Biochemist: The target is the bacterial NADH-dependent phenylglyoxylate dehydrogenase subunit gamma.

Target sequence: MSQYEVTFAGFGGQGVMVAGQLLSYSGIAEDKNVLWIPSYGPEMRGGTAYCTVVISDKRIGSPIINNPQAVCIFNPPSYEKFIPRVKAGGVAIVNSSLITLETDRTDITEIRIPANELAIASGNAKAVNIAMLGAFIGASGVVAYETVKKVLEGKLGKKKNVLEINMRVLEQSCKLAAESVRKGKRL

Starting minibinder: EEIDWEELSRKILEKLPELYDKAEEKIENGESVEEAIKEVFKDVDEEIYKIYLEPGRFIAIKEYFQ

Computed backbone of the complex, before any changes:
Amino acid sequence: MSQYEVTFAGFGGQGVMVAGQLLSYSGIAEDKNVLWIPSYGPEMRGGTAYCTVVISDKRIGSPIINNPQAVCIFNPPSYEKFIPRVKAGGVAIVNSSLITLETDRTDITEIRIPANELAIASGNAKAVNIAMLGAFIGASGVVAYETVKKVLEGKLGKKKNVLEINMRVLEQSCKLAAESVRKGKRL
Amino acid sequence: EEIDWEELSRKILEKLPELYDKAEEKIENGESVEEAIKEVFKDVDEEIYKIYLEPGRFIAIKEYFQ
């Protein structure tokens, strides 16, 4: 539609950058204009990581994203840093497995996903990033769920057992987040 | 001139699958993840190198192998 901006943020090793890459490939697969911007700066020290993905029907002129429409927050330090940056009316996907912090913001939709529990229950504890990505897709609809499925198949198709686990996690988190958004709209 | 961020993003995203495959082969042959990434990524464009191969930025690439 218009330009959509999302920041994925967490610890190194939680799959933050890979989640952004998968979303970026999904935007490309839908013939959208895409930026994938990994973080630079001193806040990256000691295992903090983030990236920003921009998807647009129109040419994207600037890489500067101060107030994204969405954040996907994997850990407590990232919650403190990025919740204040979310645009009014925006979306925050929050990993409730690690984050008990809450915000005073009443102008954003906050969706809490137990990403670590979903990943562990699936048989792949490393699928936290897939749970977070699925929730973001379910909440935002910025790309079609089927597009993300196809991208994941293309990247993991030769690892069939990992693919099946990740597909289950993606579907579960997408449905949970979509349901959460619909319940909010009914109020 | 100005950086064409769309072109840069597309270039790296299009290149990543090949680079990942090459690094994976080296890792399967006994190299460390860091060594494999450094060897495979040393020939990318300078702009891509500064974004993805500087110390502390390998996180994006290393996560693929975890």

Structural biologist: The structures are computed, so every effect on binding is a prediction, not a measurement.

Biochemist: The first round changes the binder's arginine 10 to isoleucine, leucine 13 to tryptophan and tyrosine 20 to leucine. What happens?

Structural biologist: Binding is predicted to weaken sharply. Originally, these first-helix residues hold a target helix: Arg10 meets its Ile28, Leu13 nestles among Ser24, Tyr25, Ile28 and nearby Trp36, and Tyr20 hydrogen-bonds to Gln21. The variant has no reliable placement, but tryptophan may crowd the site, and leucine cannot make tyrosine's hydrogen bond.

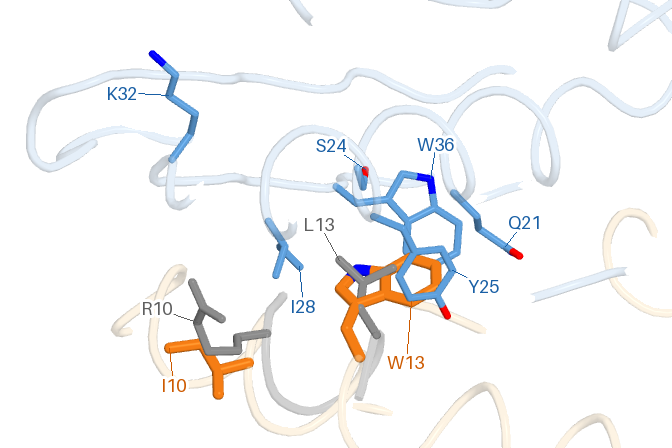
Leucine 13 to tryptophan and arginine 10 to isoleucine, overlaid on the starting pose near target Tyr25 and Ile28, with old side chains gray, new ones orange and target residues blue. Dashes in these pictures mark polar contacts in a single prediction; the text counts only contacts that most of the models share.

Biochemist: What about glutamate 6 to aspartate, proline 17 to isoleucine and glutamate 54 to threonine?

Structural biologist: They are predicted to diminish binding greatly. Binder Glu6 hydrogen-bonds to the backbone of target Ile60, which the shorter aspartate might not reach. The other two positions have little contact to lose, and the variant's pose is too uncertain to settle the cause.

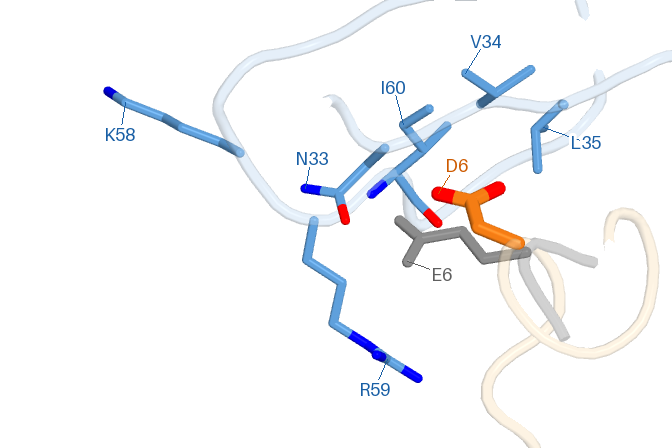
Glutamate 6 to aspartate, overlaid on the starting pose near target Arg59 and Ile60.

Biochemist: And glutamate 6 to valine, serine 9 to threonine and glutamine 66 to glutamate?

Structural biologist: This set is predicted to strengthen binding and becomes the incumbent, the design to build on. Val6 gives up the backbone hydrogen bond but still touches target Asn33 and Ile60. Thr9 keeps serine's bond to the target's Trp36 backbone and extends its packing from Leu35 to Val34 and Trp36, so its extra methyl may suit this hydrophobic strand. Position 66 stays peripheral. No substitution can be credited alone.

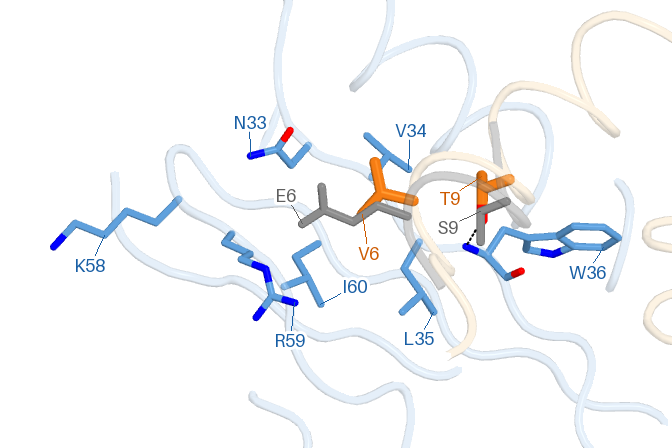
Glutamate 6 to valine and serine 9 to threonine beside target Asn33 through Trp36 and Ile60.

Biochemist: How do threonine 9 to glutamine, arginine 57 to histidine and glutamate 66 to tyrosine compare with that incumbent?

Structural biologist: They are predicted to weaken binding severely, leaving no dependable pose. Glutamine may be too long for Thr9's place against the strand. In the binder's fourth helix, Arg57 hydrogen-bonds to target Tyr40 and the Pro38 backbone, which histidine may be too short to do.

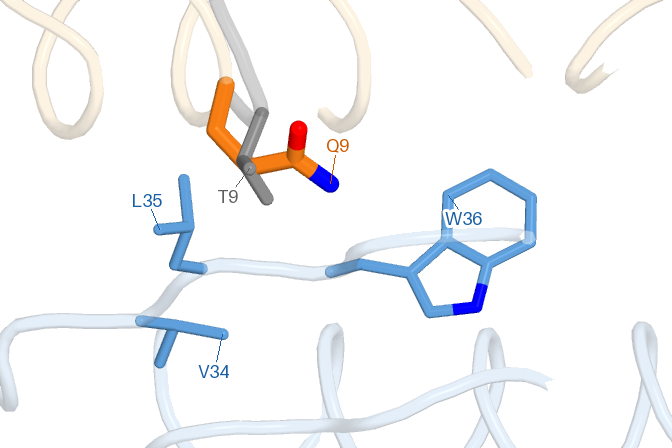
Threonine 9 to glutamine beside target Val34, Leu35 and Trp36.

Biochemist: What follows from arginine 10 to valine, tyrosine 20 to tryptophan and glutamate 66 to tyrosine?

Structural biologist: Binding is predicted to diminish steeply. The new contacts are uncertain, though valine may fall short of target Ile28, and tryptophan may disrupt the hydrogen bond to target Gln21.

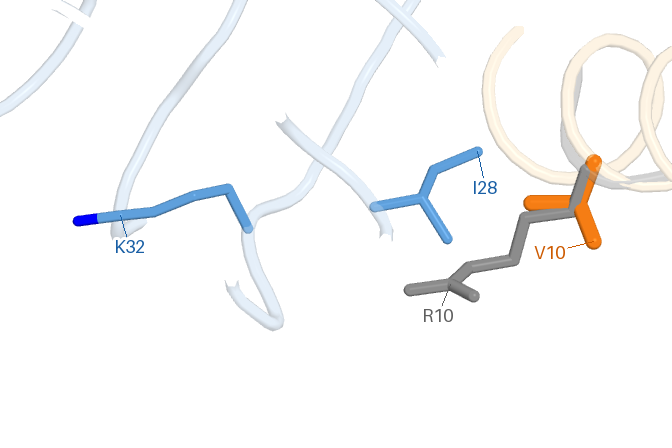
Arginine 10 to valine near target Ile28 and Lys32.

Biochemist: This round has tryptophan 5 to tyrosine, tyrosine 52 to valine and glutamate 63 to threonine. The result?

Structural biologist: It is predicted to weaken binding, and the binder's placement is unclear. In the incumbent, Trp5 covers target Leu35, Ile37 and Pro63, while Tyr52 lies against target Trp36 and Pro38. Smaller side chains may cover these hydrophobic surfaces less well. Glu63's hydrogen bonds to the target backbone at Gly15, Val16 and Met17 are also at risk.

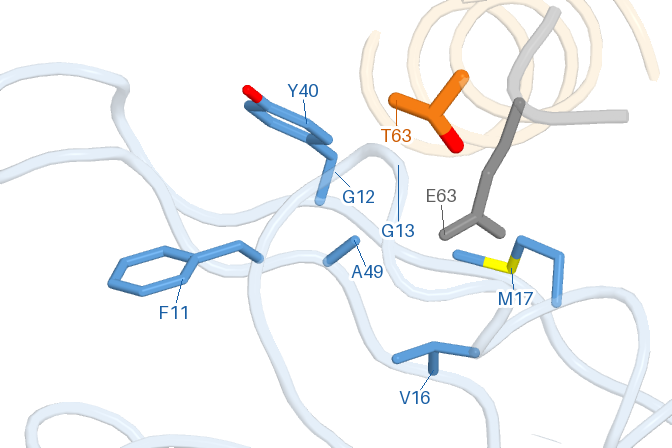
Glutamate 63 to threonine near target Gly12, Met17 and Tyr40.

Biochemist: What of arginine 10 to glycine, leucine 13 to valine and glutamate 63 to isoleucine?

Structural biologist: Together they are predicted to diminish binding markedly. No trustworthy pose emerges. Glycine and valine may destabilize the binder's first helix and reduce its packing around target Tyr25 and Ile28, while isoleucine lacks glutamate's hydrogen-bond acceptors.

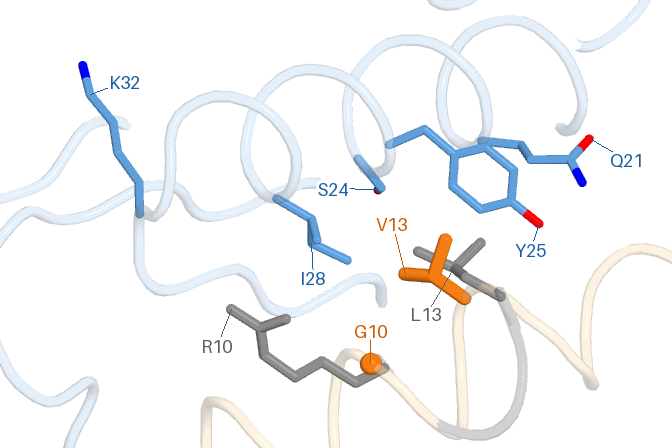
Leucine 13 to valine and arginine 10 to glycine facing target Gln21, Tyr25 and Ile28.

Biochemist: And leucine 13 to asparagine, glutamate 24 to methionine and glutamate 54 to isoleucine?

Structural biologist: Binding is predicted to weaken greatly, with the pose unresolved. Neither glutamate has a persistent target contact in the incumbent. Leu13 fits against target Gln21, Ser24 and Tyr25, where burying a polar asparagine could be costly.

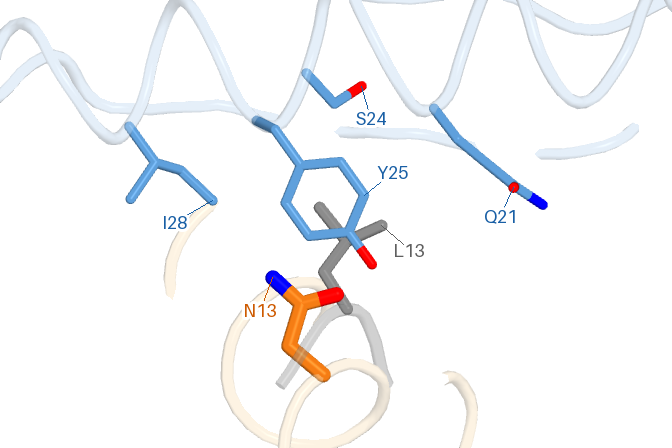
Leucine 13 to asparagine, overlaid on the incumbent's pose near target Ser24 and Tyr25.

Biochemist: How about threonine 9 to tyrosine, arginine 10 to tryptophan and glutamate 63 to phenylalanine?

Structural biologist: These substitutions are predicted to diminish binding drastically. Without a credible pose, I can only infer that the rings crowd the target's Val34 to Trp36 strand, Ile28 or glycine-rich loop.

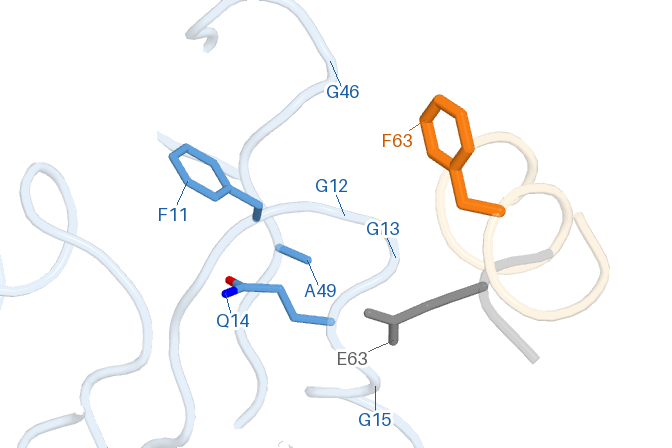
Glutamate 63 to phenylalanine, overlaid on the incumbent's pose near target Phe11 through Gly15.

Biochemist: What comes of isoleucine 51 to phenylalanine, glycine 56 to serine and glutamate 63 to threonine?

Structural biologist: The combination is predicted to boost binding, and all three carry forward. Phe51, in the third helix, reaches target Pro38, where isoleucine makes no lasting contact; aromatic rings often stack well on proline. Gly56 only grazes target Tyr40, whereas Ser56 rests against it, forms a backbone-to-backbone hydrogen bond with it and also bonds to Ser39. Thr63 trades glutamate's hydrogen bonds for packing against target Gly12, Tyr40 and Ala49. Binder Ile59, Ala60 and Ile61 gain contacts along the target's Pro38 to Tyr40 stretch. Thr63 also appears in an earlier losing set, so its value may depend on its neighbors.

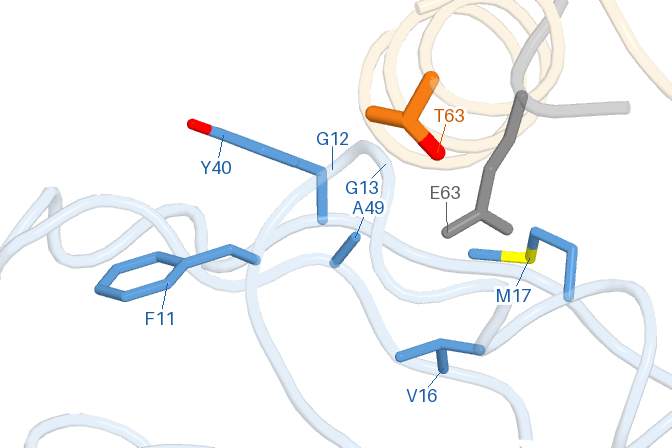
Glutamate 63 to threonine among target Gly12, Tyr40 and Ala49.

Biochemist: And valine 6 to proline, leucine 13 to tyrosine and proline 17 to arginine?

Structural biologist: This round is predicted to weaken binding sharply and yields no convincing pose. Proline may distort the binder's helix beside target Asn33 and Ile60, and tyrosine may overfill Leu13's site. Binder Pro17 only brushes target Tyr25 and Lys155, so arginine's role is unclear.

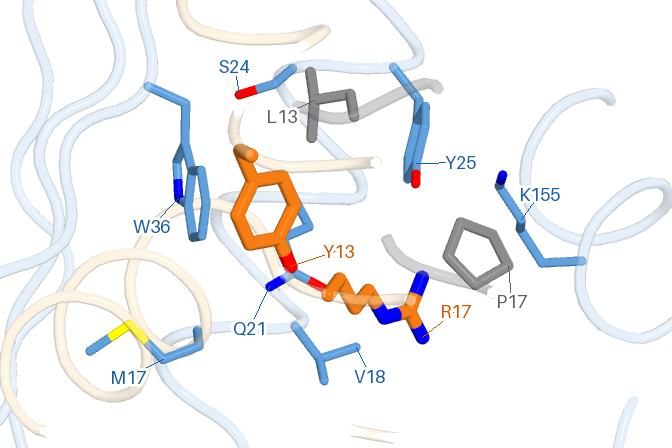
Leucine 13 to tyrosine and proline 17 to arginine, overlaid on the incumbent's pose near target Tyr25 and Lys155.

Biochemist: What does isoleucine 59 to lysine do?

Structural biologist: Predicted binding is essentially unchanged, so Ile59 stays. Both residues lean on target Tyr40, suggesting that lysine's hydrocarbon stem can stand in for isoleucine.

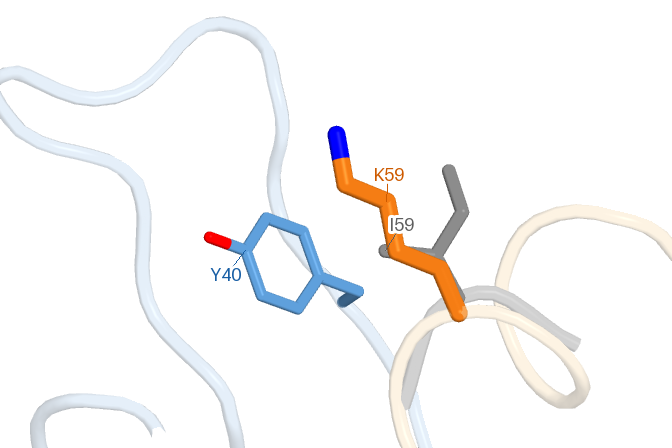
Isoleucine 59 to lysine beside target Tyr40.

Biochemist: How do tryptophan 5 to phenylalanine, valine 6 to tryptophan and arginine 57 to leucine fare?

Structural biologist: They are predicted to diminish binding heavily. Trp6 spreads over more of the target and hydrogen-bonds to its Ile60 backbone, but Phe5 loses target Leu35 and Ile37, keeping only Pro63, and Leu57 loses Pro38. The binder shifts, and its Ser56 no longer pairs with the target's Tyr40 backbone. The local gain apparently cannot offset those losses.

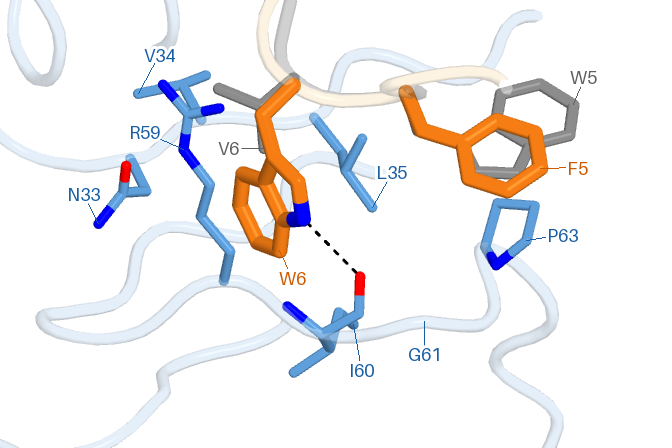
Valine 6 to tryptophan and tryptophan 5 to phenylalanine near target Leu35, Ile60 and Pro63.

Biochemist: What about tyrosine 52 to phenylalanine?

Structural biologist: That is predicted to strengthen binding, and it joins the incumbent. The ring's contact moves from target Pro38 to Trp36, perhaps because it settles against the indole more easily without a hydroxyl. Binder Val6 and Phe51 gain target Leu35 and Ile37, respectively, while binder Leu16 loses Trp36 and Ile61 loses Pro38.

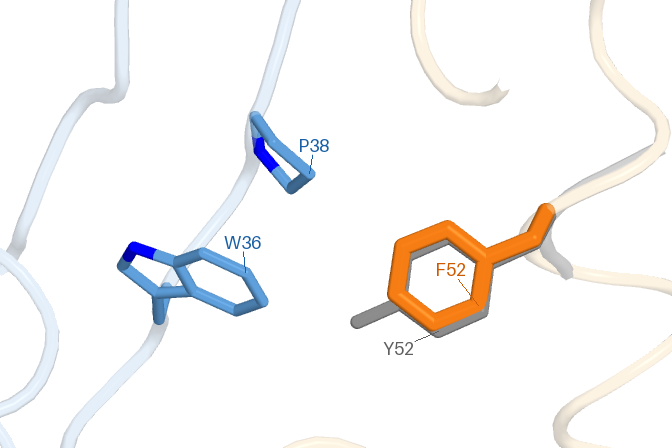
Tyrosine 52 to phenylalanine beside target Trp36 and Pro38.

Biochemist: And glutamate 66 to alanine?

Structural biologist: Binding is predicted to stay about level, so Glu66 remains. Either terminal residue merely skims the target near Gly13.

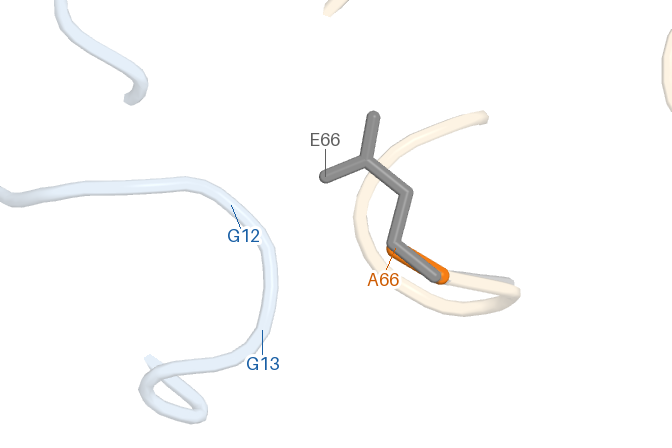
Glutamate 66 to alanine near target Gly12 and Gly13.

Biochemist: Which design comes out best, and what does this target want?

Structural biologist: The best carries Val6, Thr9, Phe51, Phe52, Ser56, Thr63 and Glu66, together predicted to strengthen binding greatly over the start.

Its sequence: EEIDWVELTRKILEKLPELYDKAEEKIENGESVEEAIKEVFKDVDEEIYKFFLEPSRFIAIKTYFE

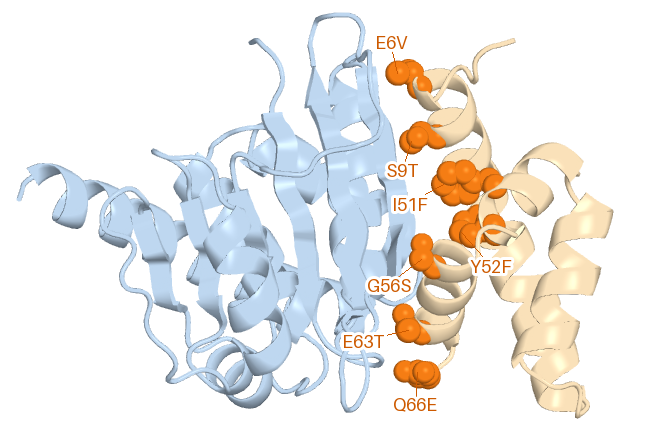
The final complex, with the target pale blue, the binder pale orange and side chains that differ from the start as orange spheres.

Structural biologist: The predictions favor covering the target's Asn33 to Tyr40 strand with hydrophobic side chains while hydrogen-bonding to its backbone. On the binder, that means a large aromatic at 5, compact valine at 6, phenylalanines at 51 and 52, and small hydroxyl-bearing residues at 9, 56 and 63. Leu13 and Tyr20 hold the target helix around Gln21, and Arg57 lies against target Pro38. Positions 59 and 66 each tolerate the single substitution tried.

The predictions disfavor sets that resize Leu13 or make it polar, enlarge Thr9, shrink Trp5, or replace Arg10, Tyr20 or Arg57. Only Phe52's predicted gain is isolated, so the other preferences remain inferences from combined substitutions.